# Edits to a minibinder against a DUF370 domain-containing protein

The target was a DUF370 domain-containing protein from Bacillota.

Target sequence: MIVHIGDNISLLKKDILLMLDANTVSKSQDNKKFIENLIKNKSLVNKLDHNTKTYIIALDNSKKSQMAEYKRYKLYGSKISSSSILKRINTNGQDWGKVNG

Starting binder sequence: MVEIISVEVETTGNGDIVVRFEVNKDDVNLDELLDVVEKIKEIAKKAGKDAFFKLGPSDTGDPDLITVELYIQ

The two are predicted to dock like this:
């Protein structure tokens, strides 16, 4: 199952570990530092900005990551709310197949 | 170590499960949640299902609480 998160970015549902409302990210220094470390380690896939509503942390499916002693993640930002992404997951990508006209 | 303020469990007609926790925002550690959900994904896979977390604001609006939801589907 493929999940579309906007900006022509898609990922496999099975790879999604955690979706985080962006307003929740800034609530803890430990979590803030964890996200900063992902960015420093070049795990960020796309650009984050003030319009980002959701952070998604997903498994890195590369063979290197799966064979490594340490788990590697990918970090995505989405302008789509976590509730709307959840709706897409629950409707099996229905919004992708339906456009005006 | 994590004080859970409330727990709510919901099941759907097709066997999907949502476990919803209200917790203090300072008790949440992303590194620990990622380790936990990876283990839960392996267990869920045995039942032909998947698992992931969704973190958001508290339903009560309390700024010290967050909602952590575990989806098994």
């Amino acid at each position: 199952m493929i999940v579309h998160i906007g900006d022509n970015i898609s990922l496999l549902k099975k790879d999604i570990l955690l979706m985080l409302d962006a307003n929740t990210v800034s609530k803890s220094q430990d979590n803030k530092k964890f996200i900063e470390n992902l960015i420093k380690n070049k795990s960020l896939v796309n650009k984050l900005d003030h319009n980002t509503k959701t952070y998604i942390i997903a498994l890195d499916n590369s063979k290197k990551s799966q064979m490594a002693e340490y788990k590697r993640y990918k970090l995505y930002g989405s302008k789509i709310s976590s509730s709307s992404i959840l709706k897409r997951i629950n409707t099996n990508g229905q919004d992708w197949g339906k456009v005006n006209g | 170590m994590v004080e859970i303020i409330s727990v709510e469990v919901e099941t759907t007609g097709n066997g999907d499960i949502v476990v919803r926790f209200e917790v203090n925002k300072d008790d949440v550690n992303l590194d620990e949640l990622l380790d936990v959900v990876e283990k839960i994904k392996e267990i869920a896979k045995k039942a032909g299902k998947d698992a992931f977390f969704k973190l958001g604001p508290s339903d009560t609006g309390d700024p010290d609480l967050i909602t952590v939801e575990l989806y098994i589907q």

All structures and binding outcomes were computed, and none was measured.

## D50E/Q73I

The model indicated that D50E/Q73I left binding about level with the reference (the best design so far, here the starting binder). On the binder's third strand, D50 had formed a salt bridge with target K13, whereas the longer E50 lay against target K13 and K14. At the binder's C-terminus, I73 gave up glutamine's hydrogen bond to target N90 but made a backbone bond to target K13. These exchanges may have balanced, and the reference was retained.

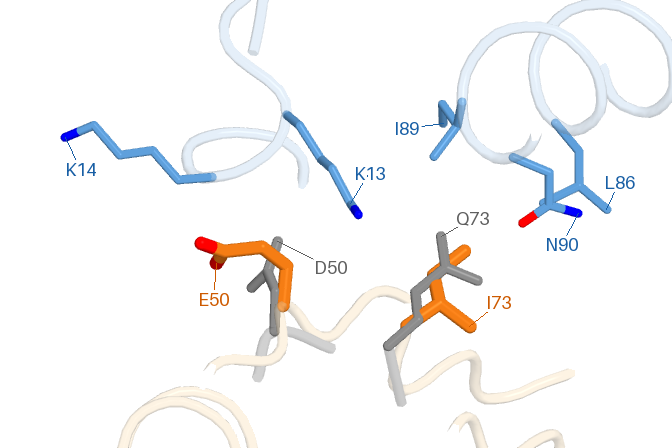
D50E/Q73I near target K13, K14 and N90, with old side chains gray, new ones orange and target residues blue. Dashes in these pictures mark polar contacts in a single prediction; some don't hold up in repeat predictions, and the text doesn't count them.

## K54I

Against the reference, K54I was predicted to win on binding. The third-strand lysine had rested on target S82 and L86, while isoleucine contacted target M19 and L86. A branched hydrocarbon side chain probably suited this nonpolar patch better than a flexible, charged one, even though binder L30 and L55 lost touch with target L18. This variant became the reference.

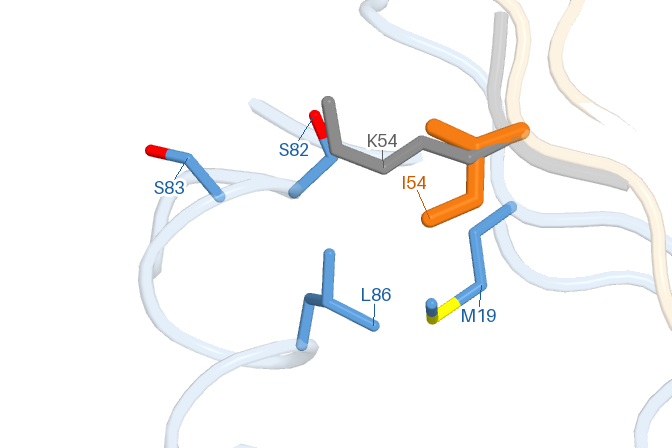
K54I beside target M19, S82 and L86.

## F52Y/G56N

With F52Y/G56N, the binder's predicted hold on the target loosened. Binder F52 had sat among target I16, M19, L86 and I89; tyrosine added target L17 but lost L86. Farther along the strand, N56 made a hydrogen bond to target S82 that glycine had lacked. A hydroxyl in nonpolar surroundings or the loss of glycine's flexibility could have outweighed that bond. Neither edit was kept.

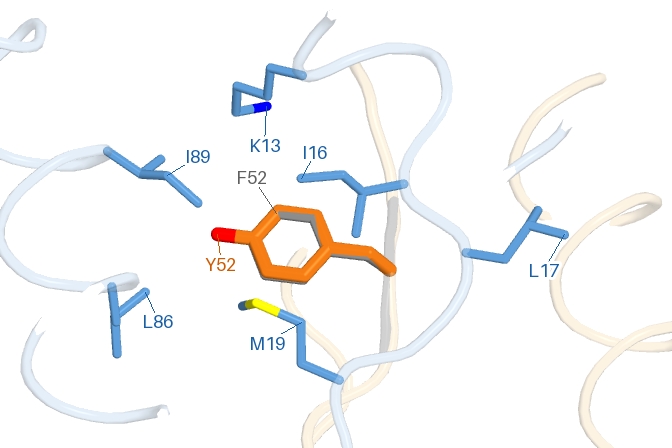
F52Y among target I16, L17, M19, L86 and I89.

## L33A/L34Y

The computed effect of L33A/L34Y on binding was strongly unfavorable. In the binder's first helix, L33 had covered target L18, and L34 had nestled among target L17, L18, F34, I57 and Y73. Alanine made no lasting contact, and tyrosine reached only target F34 and Y73. The discarded pair apparently disrupted a hydrophobic cluster that leucine fitted well, although the loss could not be apportioned between the edits.

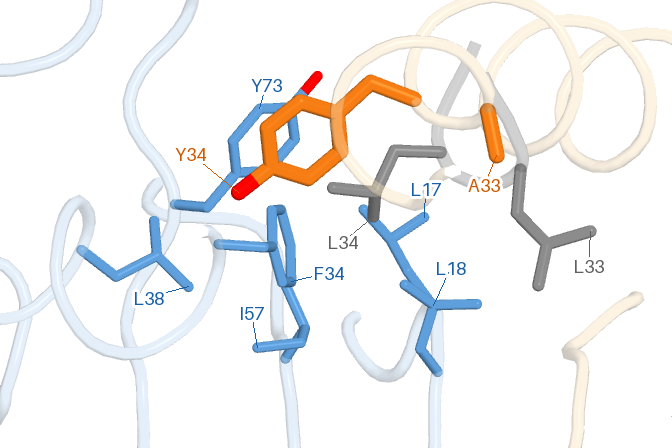
L33A/L34Y facing target L17, L18, F34, I57 and Y73.

## N29R/F53I

N29R/F53I was predicted to make the binder tighter than the reference. Binder N29, in the loop preceding the first helix, had only grazed target D30 and N31, whereas arginine formed a salt bridge with D30. Binder I53 preserved phenylalanine's backbone hydrogen bonds to target L17 and M19 and its contact with target L18. The new charge pair, isoleucine's preference for strands, or both could explain the gain. Both edits joined K54I in the new reference.

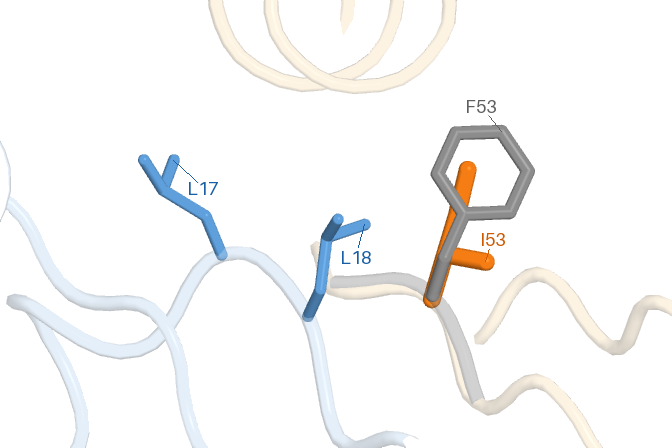
F53I alongside target L17 and L18.

## L30Y/L33K

L30Y/L33K was flagged for a predicted loss of affinity. At the start of the binder's first helix, Y30 retained leucine's contacts with target L20, N31, F34 and I35. Binder K33, however, no longer covered target L18. Losing that nonpolar contact was a plausible cause, as with L33A, but crowding by the tyrosine could not be excluded. The reference stood.

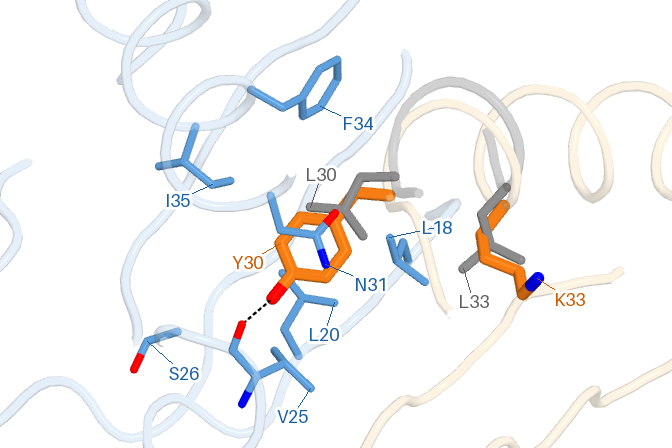
L30Y/L33K near target L18, L20, N31, F34 and I35.

## I53N/I54L

According to the model, I53N/I54L weakened the interface. Binder N53 kept the backbone bonds to target L17 and M19 but set a polar amide against target L18. Binder L54 still touched target M19 but lost L86. Both replacements also favor strands less than isoleucine does, so poorer packing and a less stable strand may each have contributed. The isoleucines were retained.

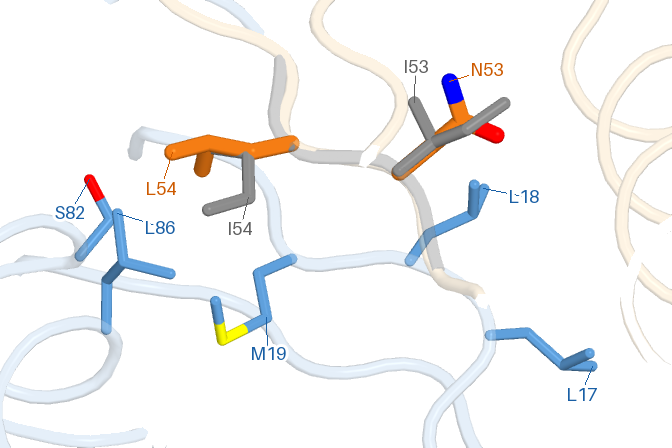
I53N/I54L near target L17, L18, M19 and L86.

## L30I

L30I roughly tied with the reference in predicted binding and was not adopted. Isoleucine kept the helix residue's contacts with target L20, N31, F34 and I35, including the backbone bond to N31, and also reached target V25. Elsewhere, binder L55 gained target T24 and binder E38 lost target L59. The site appeared to accept either aliphatic shape.

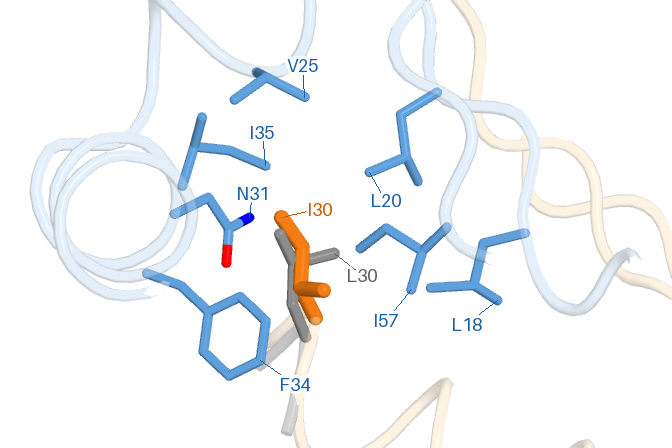
L30I among target L20, V25, N31, F34 and I35.

## L34A/K41P

After L34A/K41P, the modelled hold on the target was far looser. Binder A34 touched target L18 and Y73 but fell short of L17, F34 and I57. Later in the same helix, K41 had donated hydrogen bonds to the backbone of target K14 and I16 and lain against target L17 and L59; proline kept none of this. An underfilled pocket, lost hydrogen bonds and proline's distortion of helices could all have mattered. The variant was dropped.

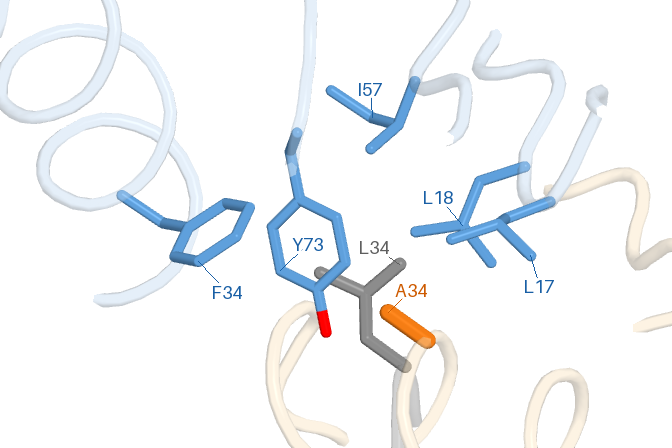
L34A facing target L17, L18, F34, I57 and Y73.

## L55M/D62E

L55M/D62E had essentially no computed effect on binding. On the binder's third strand, M55 preserved the backbone bonds to target M19 and D21 and extended leucine's packing from target L20 to T24 and V25. Binder loop residue D62 had scarcely met target K27, and glutamate found no steady partner. The broader packing brought no evident net benefit, and the reference was unchanged.

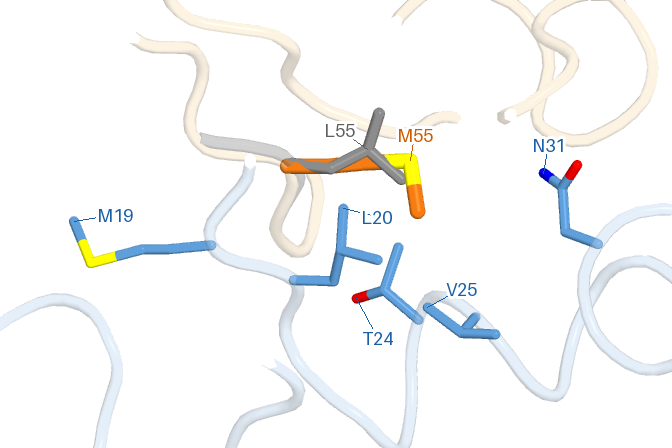
L55M near target M19, L20, T24 and V25.

## A51R/F52Y

A51R/F52Y was expected to make the binder much looser than the reference and was not kept. Binder R51 only brushed target K14, I16, L17 and L59, while Y52 again gained target L17 and lost L86, this time also picking up I89. Binder E38 lost its packing on target L17 and L59 and its hydrogen bond to target Y73. The bulky arginine may have displaced the neighboring helix, although the tyrosine's share remained unresolved.

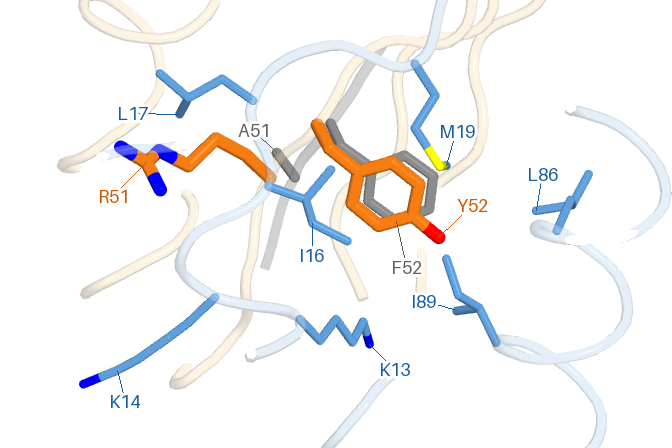
A51R/F52Y near target K14, I16, L17, M19, L86 and I89.

## P57L/Q73L

The prediction for P57L/Q73L pointed to reduced affinity. Binder loop residue P57 had rested on target D21. Leucine instead made backbone bonds to target M19 and D21 and contacted target L20, the role of binder L55 in the reference, suggesting that the strand had slipped. Binder L73 lay against target I89 and N90 without glutamine's hydrogen bond. The salt bridge from binder D50 to target K13 also disappeared, as did the bond from binder K41 to target I16. Neither edit was carried forward.

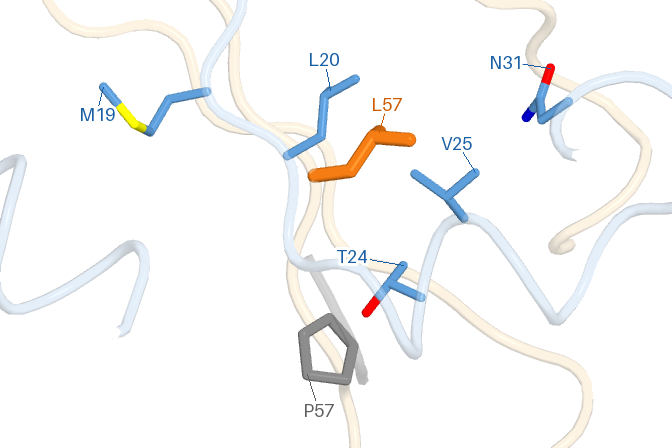
P57L near target M19, L20 and T24, with the old binder superposed on the new pose.

## K41A/L55A

The model indicated that K41A/L55A weakened the interface. Binder A41 lost lysine's bonds to the backbone of target K14 and I16, along with its packing. Binder A55 kept the strand pairing but no longer reached target L20. Binder E38 exchanged its salt bridge with target K71 for one with target R72. Both truncations removed contacts, so either could account for the decline, and the reference remained.

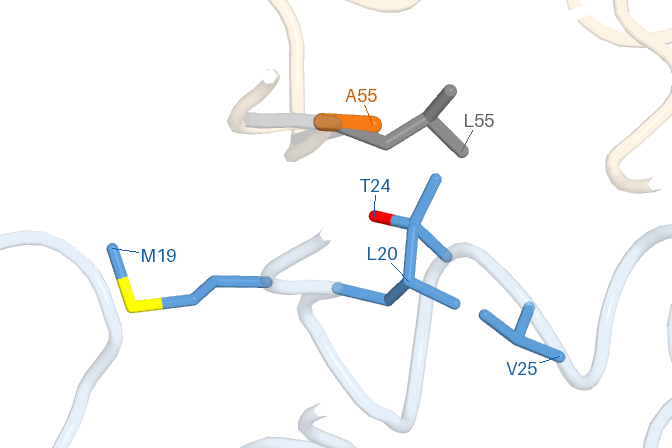
L55A near target M19, L20, T24 and V25.

## D26K

Against the reference, D26K lost in predicted binding and was set aside. The binder's loop aspartate had made only marginal contact with target K27 and S28, and lysine made no stable contact. The contacts did not explain the loss, although reversing the charge near target K27 may have removed a longer-range attraction.

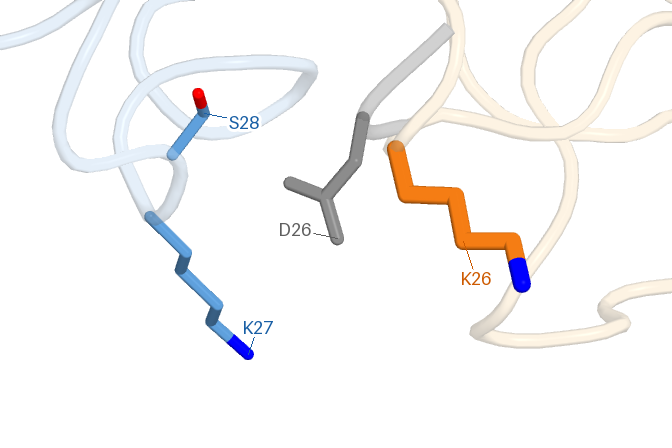
D26K near target K27 and S28.

## K25S/E38R

With K25S/E38R, the computed hold was neither clearly tighter nor looser. Binder loop residue S25 contacted target K27, as lysine had. In the binder helix, R38 kept glutamate's contact with target L17 and hydrogen bond to target Y73, but lost L59 and replaced the salt bridge to target K71 with a like-charge encounter. That bridge was perhaps dispensable, or removing a positive charge near target K27 compensated. The reference was retained.

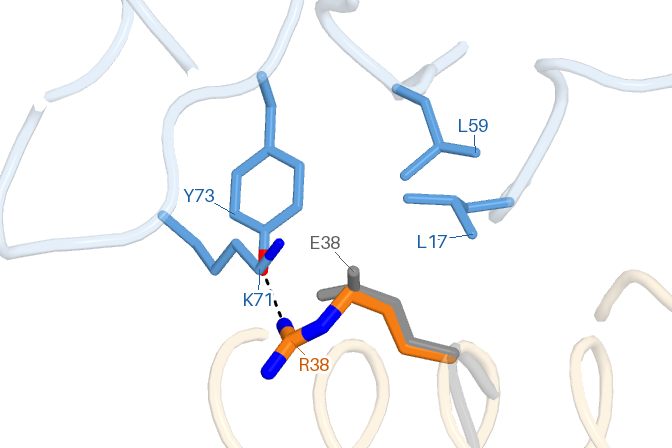
E38R near target L17, L59, K71 and Y73.

## T60L

T60L registered as roughly neutral for predicted binding. Neither threonine nor leucine at this binder loop position made steady contact with the target, so the added hydrophobic surface presumably had nothing to cover. The edit was not adopted.

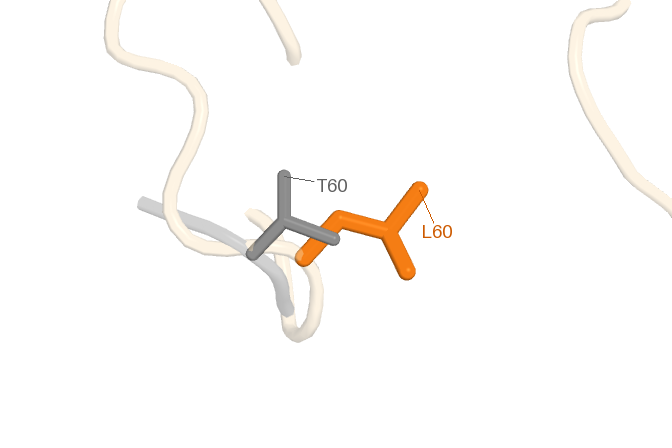
T60L, with no target residue close enough to be drawn.

## Final design and the target's preferences

The best design carried N29R/F53I/K54I. Its predicted binding was far better than that of the starting binder, and its interface was modelled with confidence.

Final binder sequence: MVEIISVEVETTGNGDIVVRFEVNKDDVRLDELLDVVEKIKEIAKKAGKDAFIILGPSDTGDPDLITVELYIQ

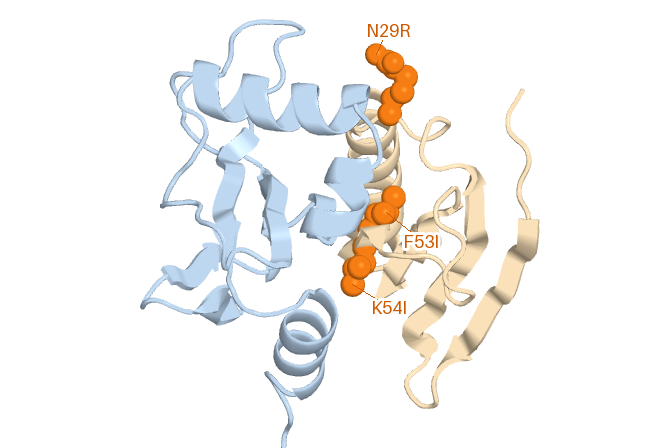
The final complex, with the target pale blue, the binder pale orange and side chains that differ from the start as orange spheres.

The predictions favored a binder strand paired through the backbone of positions 53 and 55 with target L17, M19 and D21, and lined with nonpolar side chains. Isoleucine at binder position 54, against target M19 and L86, gave the only gain traceable to a single edit. The strand was best served by F52, I53 and leucine or methionine at 55, followed by P57 in the loop.

On the binder helix, the predictions favored leucine or isoleucine at 30 and leucines at 33 and 34, covering the hydrophobic surface around target L18 and F34. Binder K41, bonded to the target backbone, and R29, paired with target D30, supplied polar contacts at either end. Binder positions 25, 38, 50, 60 and 62 tolerated the replacements tried.

The predictions disfavored lysine at binder position 26. They also went against variants with alanine at 33, 34, 41 or 55, proline at 41, arginine at 51, or more polar side chains at 33, 34, 52 or 53, although all of these were tested only in pairs.